Interviewer: The surface our nanobody is to cover lies across the helices of a four helix bundle protein from Bacteroidota, where acidic side chains sit beside aromatic and aliphatic ones. Residues are numbered sequentially along each chain, without an antibody numbering scheme.

The target is: MDCGHLILSLPTNVVNHAYSAQLIKSSSSVGANYRATRRAKSKADFINKFKIVEEETDESLFFLELIVEFNKEKRDKIAILYKEGEEILKIIVASLKTLRK

The starting nanobody is: QVQLVESGGGSVQPGESLRLSCQASGRSIILMYMAWYRQAPGKQRELVARIGGGDRTRYGDSAWGRFTISRDNTRNTVYLQMTSLNVEDTAVYYCNGKAVELDPSGTLYRYWGRGTQVTVSS

Folding the sequences together gives this model.
């Protein structure tokens, strides 16, 4: 899910700009690394790439946690994105368990 | 210059409890991603627990239901309360922190402690 709608709705200030930039980086990196798993050279390489995706997804959740602390009026929008990120993280963890079988 | 110093490790028997502390200096932890990782000999380092914005937590599979991460911002310290310890919990436990600078540098600063040994044996 794209975080761009949240970012466009935030007040412009130095704090929101810094956290939004980091959120864009981490969420874009999730997409790029997920596509890279299609080019994995081995099962071990695939698992390592998914571990990277897991870490970057958790970092995106971290940036949403920071953004809500400074933008409490956007809590409902942020909660929707956060829940979606948690569901993505659950899928990644389940995929890692399956790959180890 | 940020430093993370772990303490509270030691040897305990199965079923006992232990509390680890991670004292931070050089930066407030109030807006940091703080985490505990562990690494047993011959194994990859794994996430045990993390605490983020608004004190939201996530736990690794091995820790779920037995361990609690918390922090005290006035003491600039993160804790890991471990209960119902078993032999598989034997590892070096590392404190980890990540911080975003307010200027847009594009990278997270990452900090690691030197680790504290936890040994569970009968």
């Amino acid at each position: 899910m794209d975080c761009g709608h949240l970012i466009l709705s935030l007040p412009t200030n130095v704090v929101n700009h810094a956290y939004s930039a980091q959120l864009i980086k981490s969420s874009s990196s999730v997409g790029a690394n997920y596509r890279a798993t299609r080019r994995a050279k081995s099962k071990a390489d695939f698992i390592n790439k998914f571990k990277i995706v897991e870490e970057e997804t958790d970092e995106s959740l971290f940036f949403l946690e920071l953004i809500v602390e400074f933008n409490k009026e956007k809590r409902d929008k942020i909660a929707i994105l956060y829940k979606e990120g948690e569901e993505i993280l659950k899928i990644i963890v389940a995929s890692l368990k399956t790959l180890r079988k | 210059q940020v430093q993370l110093v772990e303490s509270g490790g030691g040897s305990v028997q199965p079923g006992e409890s232990l509390r680890l502390s991670c004292q931070a200096s050089g930066r407030s932890i109030i807006l940091m991603y703080m985490a505990w990782y562990r690494q047993a000999p011959g194994k990859q380092r794994e996430l045990v627990a993390r605490i983020g914005g608004g004190d939201r937590t996530r736990y690794g599979d091995s820790a779920w239901g037995r361990f609690t991460i918390s922090r005290d911002n006035t003491r600039n310290t993160v804790y890991l309360q471990m209960t119902s310890l078993n032999v598989e919990d034997t590892a070096v436990y590392y404190c980890n922190g990540k911080a975003v600078e307010l200027d847009p540098s594009g990278t997270l600063y990452r900090y690691w402690g030197r680790g504290t040994q936890v040994t569970v044996s009968s």

What do we know about this pair?

Designer: Very little, since the starting nanobody cannot be placed on the target with confidence. All the structures and binding effects we discuss are computed predictions, not laboratory measurements. Each round compares a mutation with the parent sequence, meaning the best design up to that point.

Interviewer: Round 1 is G53->I, in the binder's CDR2. What happens?

Designer: G53->I is predicted to be harmful. It exchanges a flexible glycine for a branched hydrophobic residue, but neither version has a reliable pose, so there are no contacts to explain the result. The glycine stays.

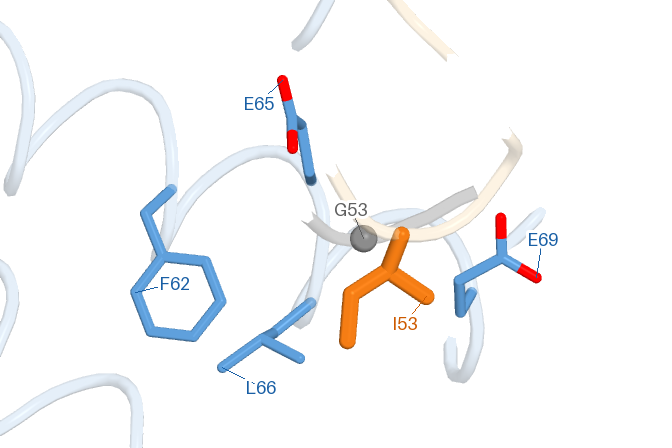
G53->I near target F62, E65, L66 and E69, with the old residue in gray, the new side chain in orange and target residues in blue. These views use one predicted model apiece and draw its polar contacts as dashes; the text follows the consensus of the predictions, so the two can differ.

Interviewer: What about Y109->L, in CDR3?

Designer: Y109->L is predicted to be very helpful, and it enters the parent sequence. The nanobody now has a credible position on the target, yet its L109 makes no consistent contact there. Replacing the aromatic ring with leucine may change how CDR3 presents its other residues, but direct contacts don't account for the gain.

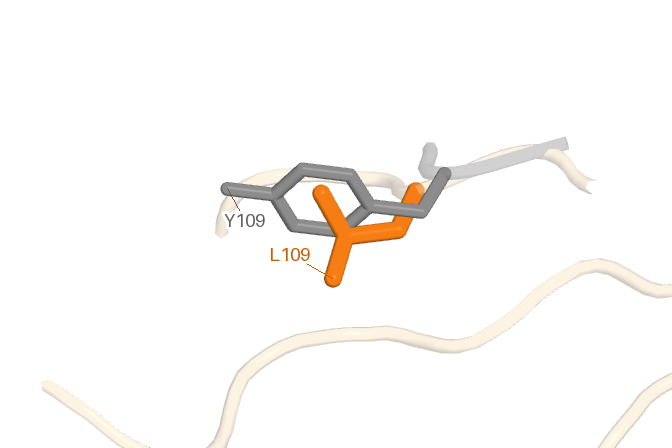
Y109->L, with no target residue near enough to be drawn.

Interviewer: Round 3 brings Y33->A, in CDR1. How does it fare?

Designer: The prediction for Y33->A is strongly harmful. In the parent sequence, the tyrosine hydrogen bonds to target D58 and rests against target F62, suiting a spot where an acid adjoins an aromatic ring. Alanine has neither the hydroxyl nor the ring, which probably explains why the binder loses its defined pose.

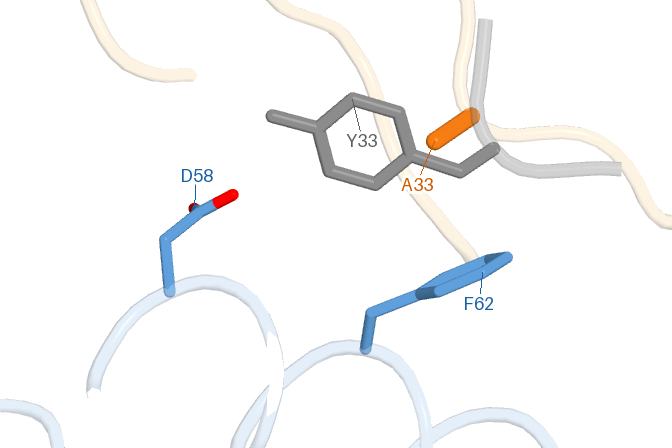
Y33->A beside target D58 and F62.

Interviewer: And L31->P, in the same loop?

Designer: L31->P is also predicted to be very harmful. The binder's leucine makes a hydrophobic contact with target F70, and with proline no dependable complex emerges. Proline has a shorter reach and restricts the backbone, so either lost packing or a distorted loop could be responsible.

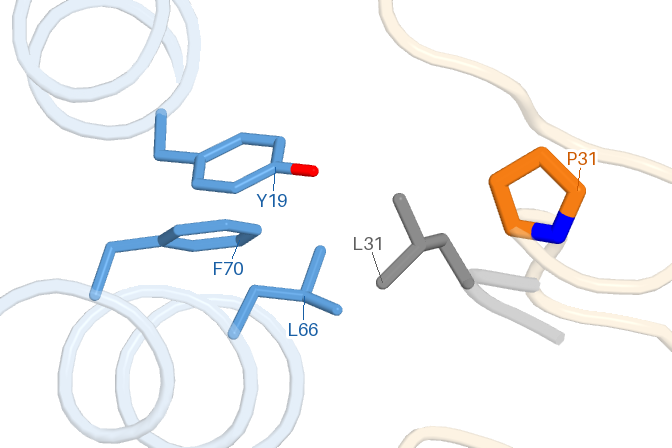
L31->P with target Y19, L66 and F70.

Interviewer: Round 5 is Y33->R. What does arginine do there?

Designer: Y33->R is expected to be severely harmful. A positive charge might seem a match for target D58, but the binder's placement becomes uncertain. As with alanine, I infer that the tyrosine's combination matters: a hydrogen bond to that acid and a flat ring against target F62.

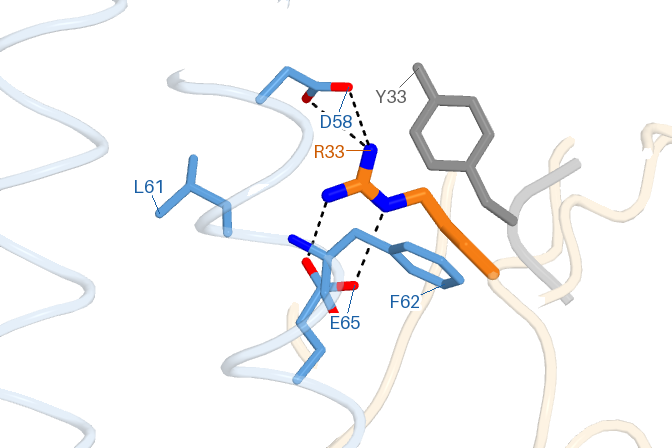
Y33->R among target D58, L61, F62 and E65.

Interviewer: How does R58->K, in the binder's CDR2, compare with the parent sequence?

Designer: R58->K comes out as very harmful in the prediction. Binder R58 forms salt bridges with target E54 and D58, and lies against target D58 and L89. Lysine keeps the charge, but no trustworthy pose remains. Arginine's broad guanidinium group can span neighboring acids, which lysine's compact amino group may be unable to do here.

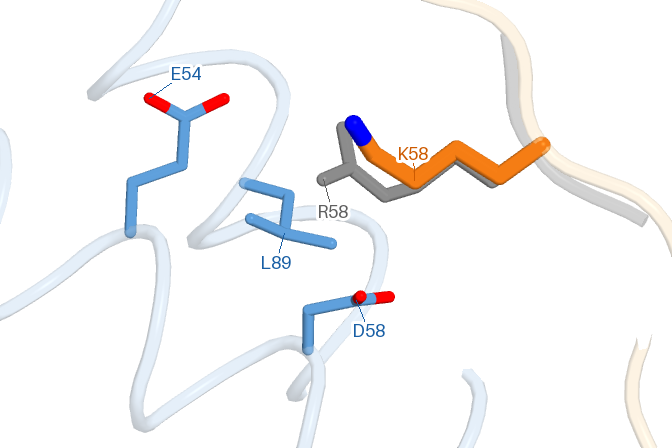
R58->K laid onto the earlier design's pose, with target E54, D58 and L89.

Interviewer: Round 7 is T107->S, in CDR3. What is the result?

Designer: T107->S is predicted to be harmful. The mutation keeps a hydroxyl and removes a methyl group, and both residues only graze target Q22. The contacts leave the difference unexplained, and threonine is retained.

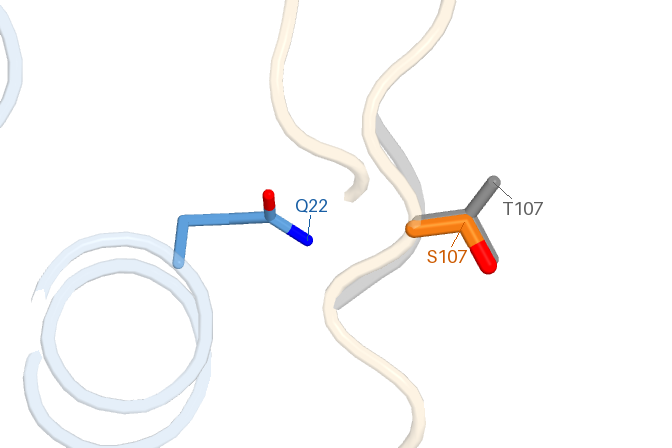
T107->S next to target Q22.

Interviewer: And next door, G106->S?

Designer: G106->S is predicted to be helpful, so it joins Y109->L in the parent sequence. The backbone hydrogen bond to target Q22 persists, and serine adds packing against target A18. Elsewhere, binder L31 gains contact with target L66, while binder R58 loses its salt bridge to target E54. A small side chain plausibly fills space that glycine leaves empty.

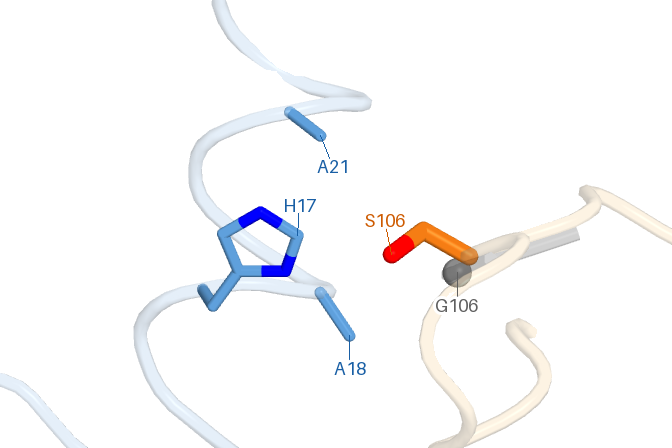
G106->S alongside target H17, A18 and A21.

Interviewer: In round 9, CDR1 gets I29->F. What follows?

Designer: I29->F has a large harmful effect in the prediction. Neither residue stays in contact with the target, but binder L31 no longer meets target L66. The larger ring may rearrange CDR1, which would let a position outside the interface disturb one inside it.

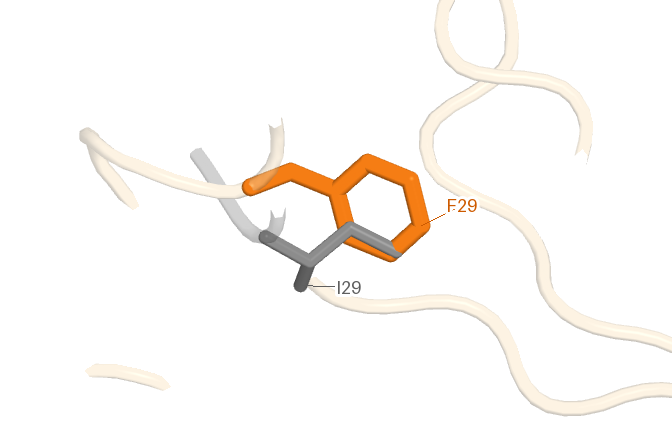
I29->F, with no target residue within drawing distance.

Interviewer: Round 10 puts Y33->R into the current parent sequence. How does it do?

Designer: Y33->R is again predicted to be very harmful, though now there is a pose to examine. Where tyrosine hydrogen bonds to target D58 and lies against D58 and F62, arginine forms salt bridges with D58 and E65, bonds to the D58 backbone and still touches F62.

The surroundings shift, however. Binder L31 loses target L66, binder G53 loses its backbone hydrogen bond to target E65, and binder R56 trades a salt bridge with target E69 for packing against target Y82. Binder G54 and R71 pick up E69 instead. My reading is that the new polar contacts fail to compensate for disturbing the fit that tyrosine supports.

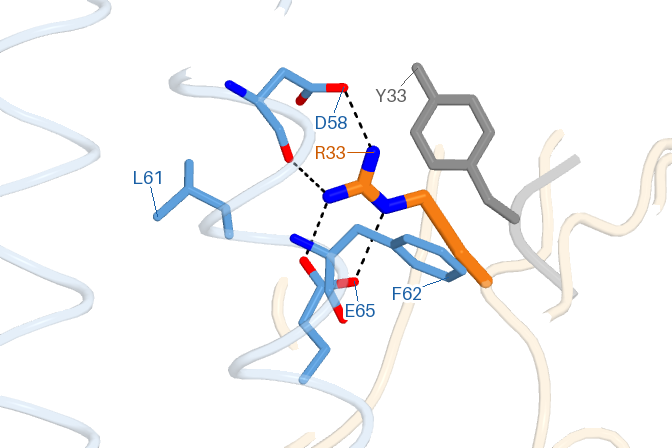
Y33->R with target D58, L61, F62 and E65 around it.

Interviewer: What does G53->S do in CDR2?

Designer: The prediction rates G53->S as helpful, and it is carried forward. Serine keeps the backbone hydrogen bond to target E65 and adds packing against E65 and L66. Binder K98 also gains a salt bridge to target E55, while binder R56 loses its own to target E69. The site seems to have room for a small side chain. Isoleucine may be too bulky, although that comparison involves a different parent sequence.

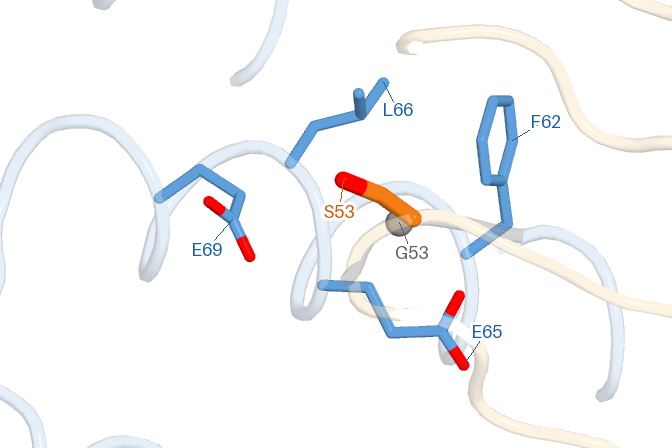
G53->S facing target F62, E65, L66 and E69.

Interviewer: Round 12 is G52->A. What is the verdict?

Designer: G52->A is predicted to be highly harmful. Glycine just brushes target F62 and E65. Alanine presses against F62, but binder S53 loses its backbone hydrogen bond to target E65. Even a methyl group may be enough to displace this stretch of CDR2, or the loop may need glycine's backbone freedom.

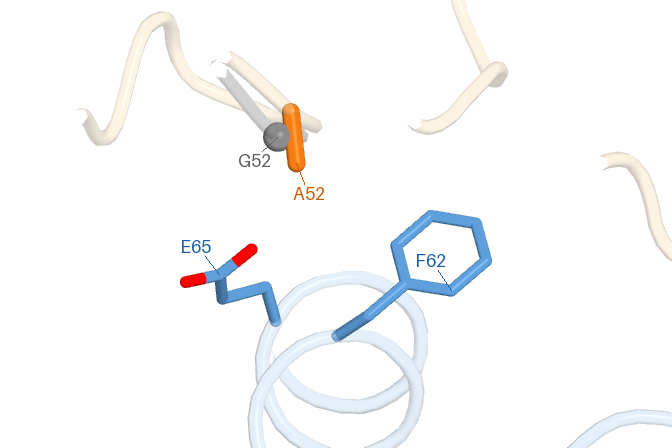
G52->A near target F62 and E65.

Interviewer: Over in CDR3, what about R110->H?

Designer: R110->H is expected to be harmful. The arginine forms a salt bridge with target E59, which histidine hardly reaches, and the bridge between binder K98 and target E55 disappears too. Histidine is shorter and mostly uncharged at neutral pH, so it is probably a poorer partner for this acidic patch.

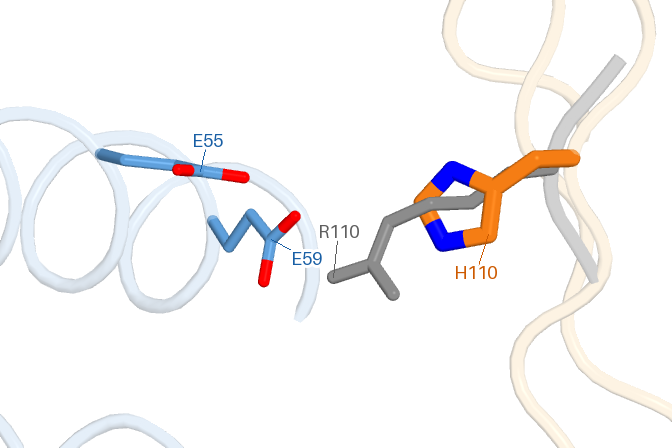
R110->H with target E55 and E59.

Interviewer: Round 14 is L108->F, also in CDR3. How does that go?

Designer: L108->F is predicted to be harmful by a wide margin. Leucine sits against target F63, while phenylalanine touches Q22 and E59 as well. The broader contact doesn't explain the loss, though the rigid ring might crowd those polar neighbors.

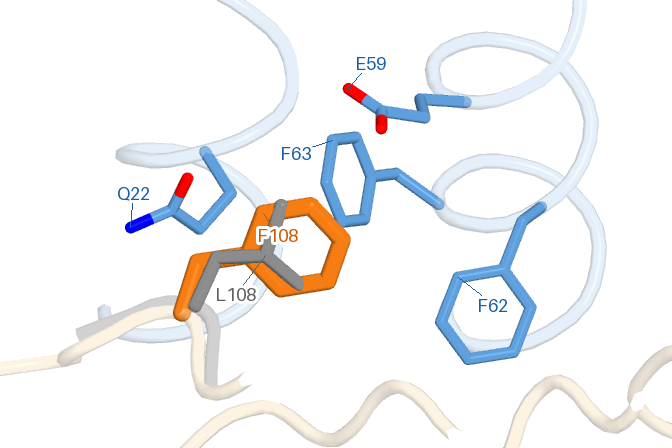
L108->F among target Q22, E59, F62 and F63.

Interviewer: And G54->R, in CDR2?

Designer: For G54->R, the predicted effect is very harmful. Glycine only skims target E69. Arginine makes a salt bridge with it and lies along target E65 and V68, but also approaches the positive charge of target K72. Meanwhile binder R50 loses its salt bridge to target E65, binder R56 its packing on that residue, and binder S53 its contact with target L66. Repulsion and disrupted neighbors probably outweigh the new bridge.

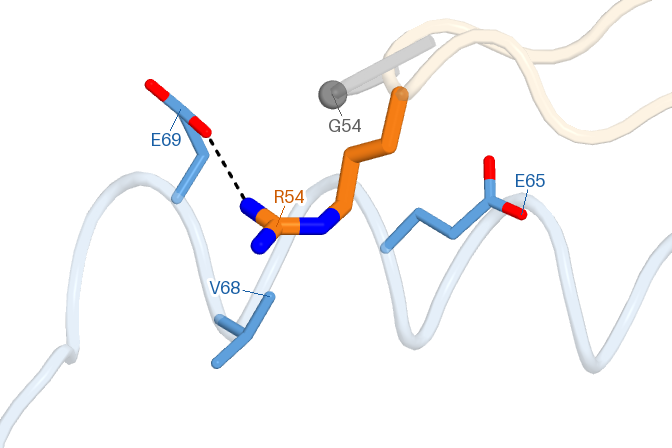
G54->R beside target E65, V68 and E69.

Interviewer: Round 16 is S106->A, in CDR3. What changes?

Designer: S106->A is predicted to be harmless, about level with the parent sequence, which keeps its serine. Alanine makes the same contact with target A18 and the same backbone hydrogen bond to target Q22. That suggests the advantage over glycine comes from having a small side chain, with little owed to the hydroxyl.

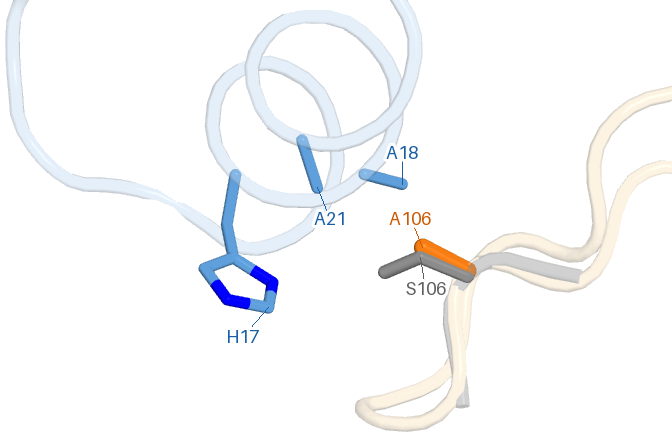
S106->A next to target H17, A18 and A21.

Interviewer: What happens with L108->E?

Designer: L108->E is strongly harmful in the prediction. Leucine offers target F63 a hydrophobic partner, and with glutamate the binder has no reliable placement. A negative charge likely fits badly against that ring and near target E59. Together with the phenylalanine result, this suggests that both shape and hydrophobicity matter here.

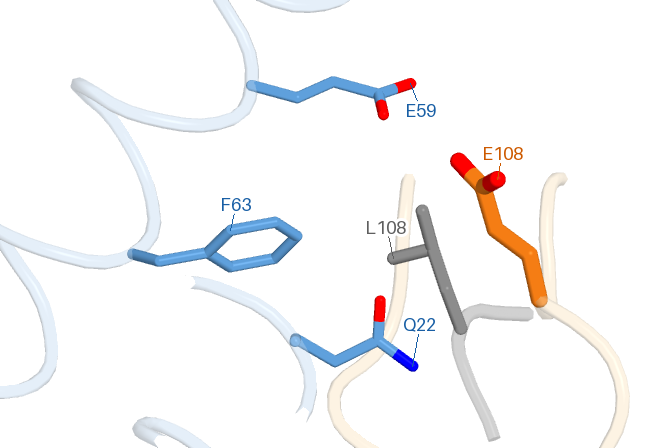
L108->E laid onto the earlier design's pose, with target Q22, E59 and F63.

Interviewer: Round 18 is V100->T, in CDR3. How does it compare?

Designer: V100->T is predicted to be very harmful. Valine nestles among target A18, Y19, Q22 and F63, and threonine keeps all but F63. Binder L31 also loses target L66 and binder K98 loses target E55, although binder R56 regains its salt bridge to target E69. The two side chains are nearly the same shape, so the likely cost is putting a hydroxyl into a largely nonpolar site.

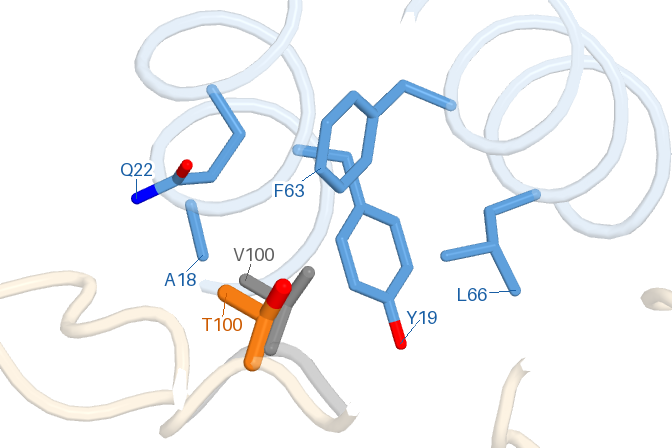
V100->T surrounded by target A18, Y19, Q22, F63 and L66.

Interviewer: Which design comes out best overall?

Designer: The one carrying G53->S/G106->S/Y109->L. It is predicted to be far better than the start, and its modelled interface is confident.

Its sequence is: QVQLVESGGGSVQPGESLRLSCQASGRSIILMYMAWYRQAPGKQRELVARIGSGDRTRYGDSAWGRFTISRDNTRNTVYLQMTSLNVEDTAVYYCNGKAVELDPSSTLLRYWGRGTQVTVSS

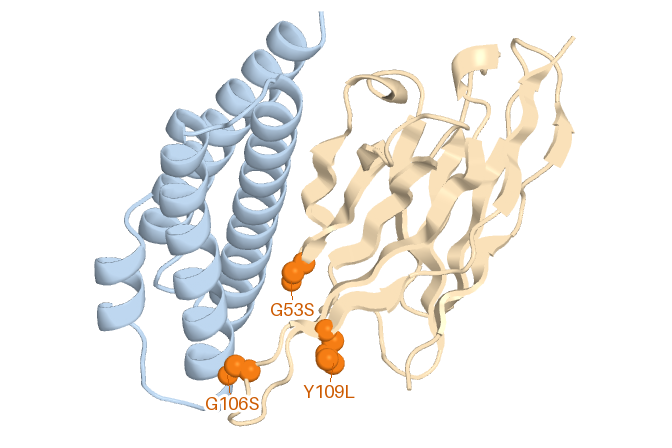
The whole final complex, with the target in pale blue, the binder in pale orange and the side chains of G53->S/G106->S/Y109->L as orange spheres.

Interviewer: So what does this target want from a binder?

Designer: The predictions favor long, positive side chains opposite the target's acids. In the final complex, binder R58 pairs with target E54 and D58, binder R50 with target D58 and E65, binder K98 with target E55 and E59, and binder R110 with target E59. Where target D58 meets F62, they favor tyrosine at binder position 33.

On the nonpolar surface, they favor aliphatic residues: binder L31 against target L66 and F70, binder V100 against target A18, Y19 and F63, and binder L108 against target F63. Binder L102 covers target V15 and Y19, though no mutation tests it.

Where the binder's loops pass close to the helices, small residues do best: glycine at 52 and 54, serine at 53, and serine or alanine at 106. Binder I29, T107 and L109 are preferred to the alternatives tried, despite little or no target contact.

The predictions argue against bulk at binder positions 52 to 54, proline at 31, a polar group at 100, a ring or an acid at 108, and replacing Y33, R58 or R110. They also suggest judging any new contact by what happens to the rest of the interface.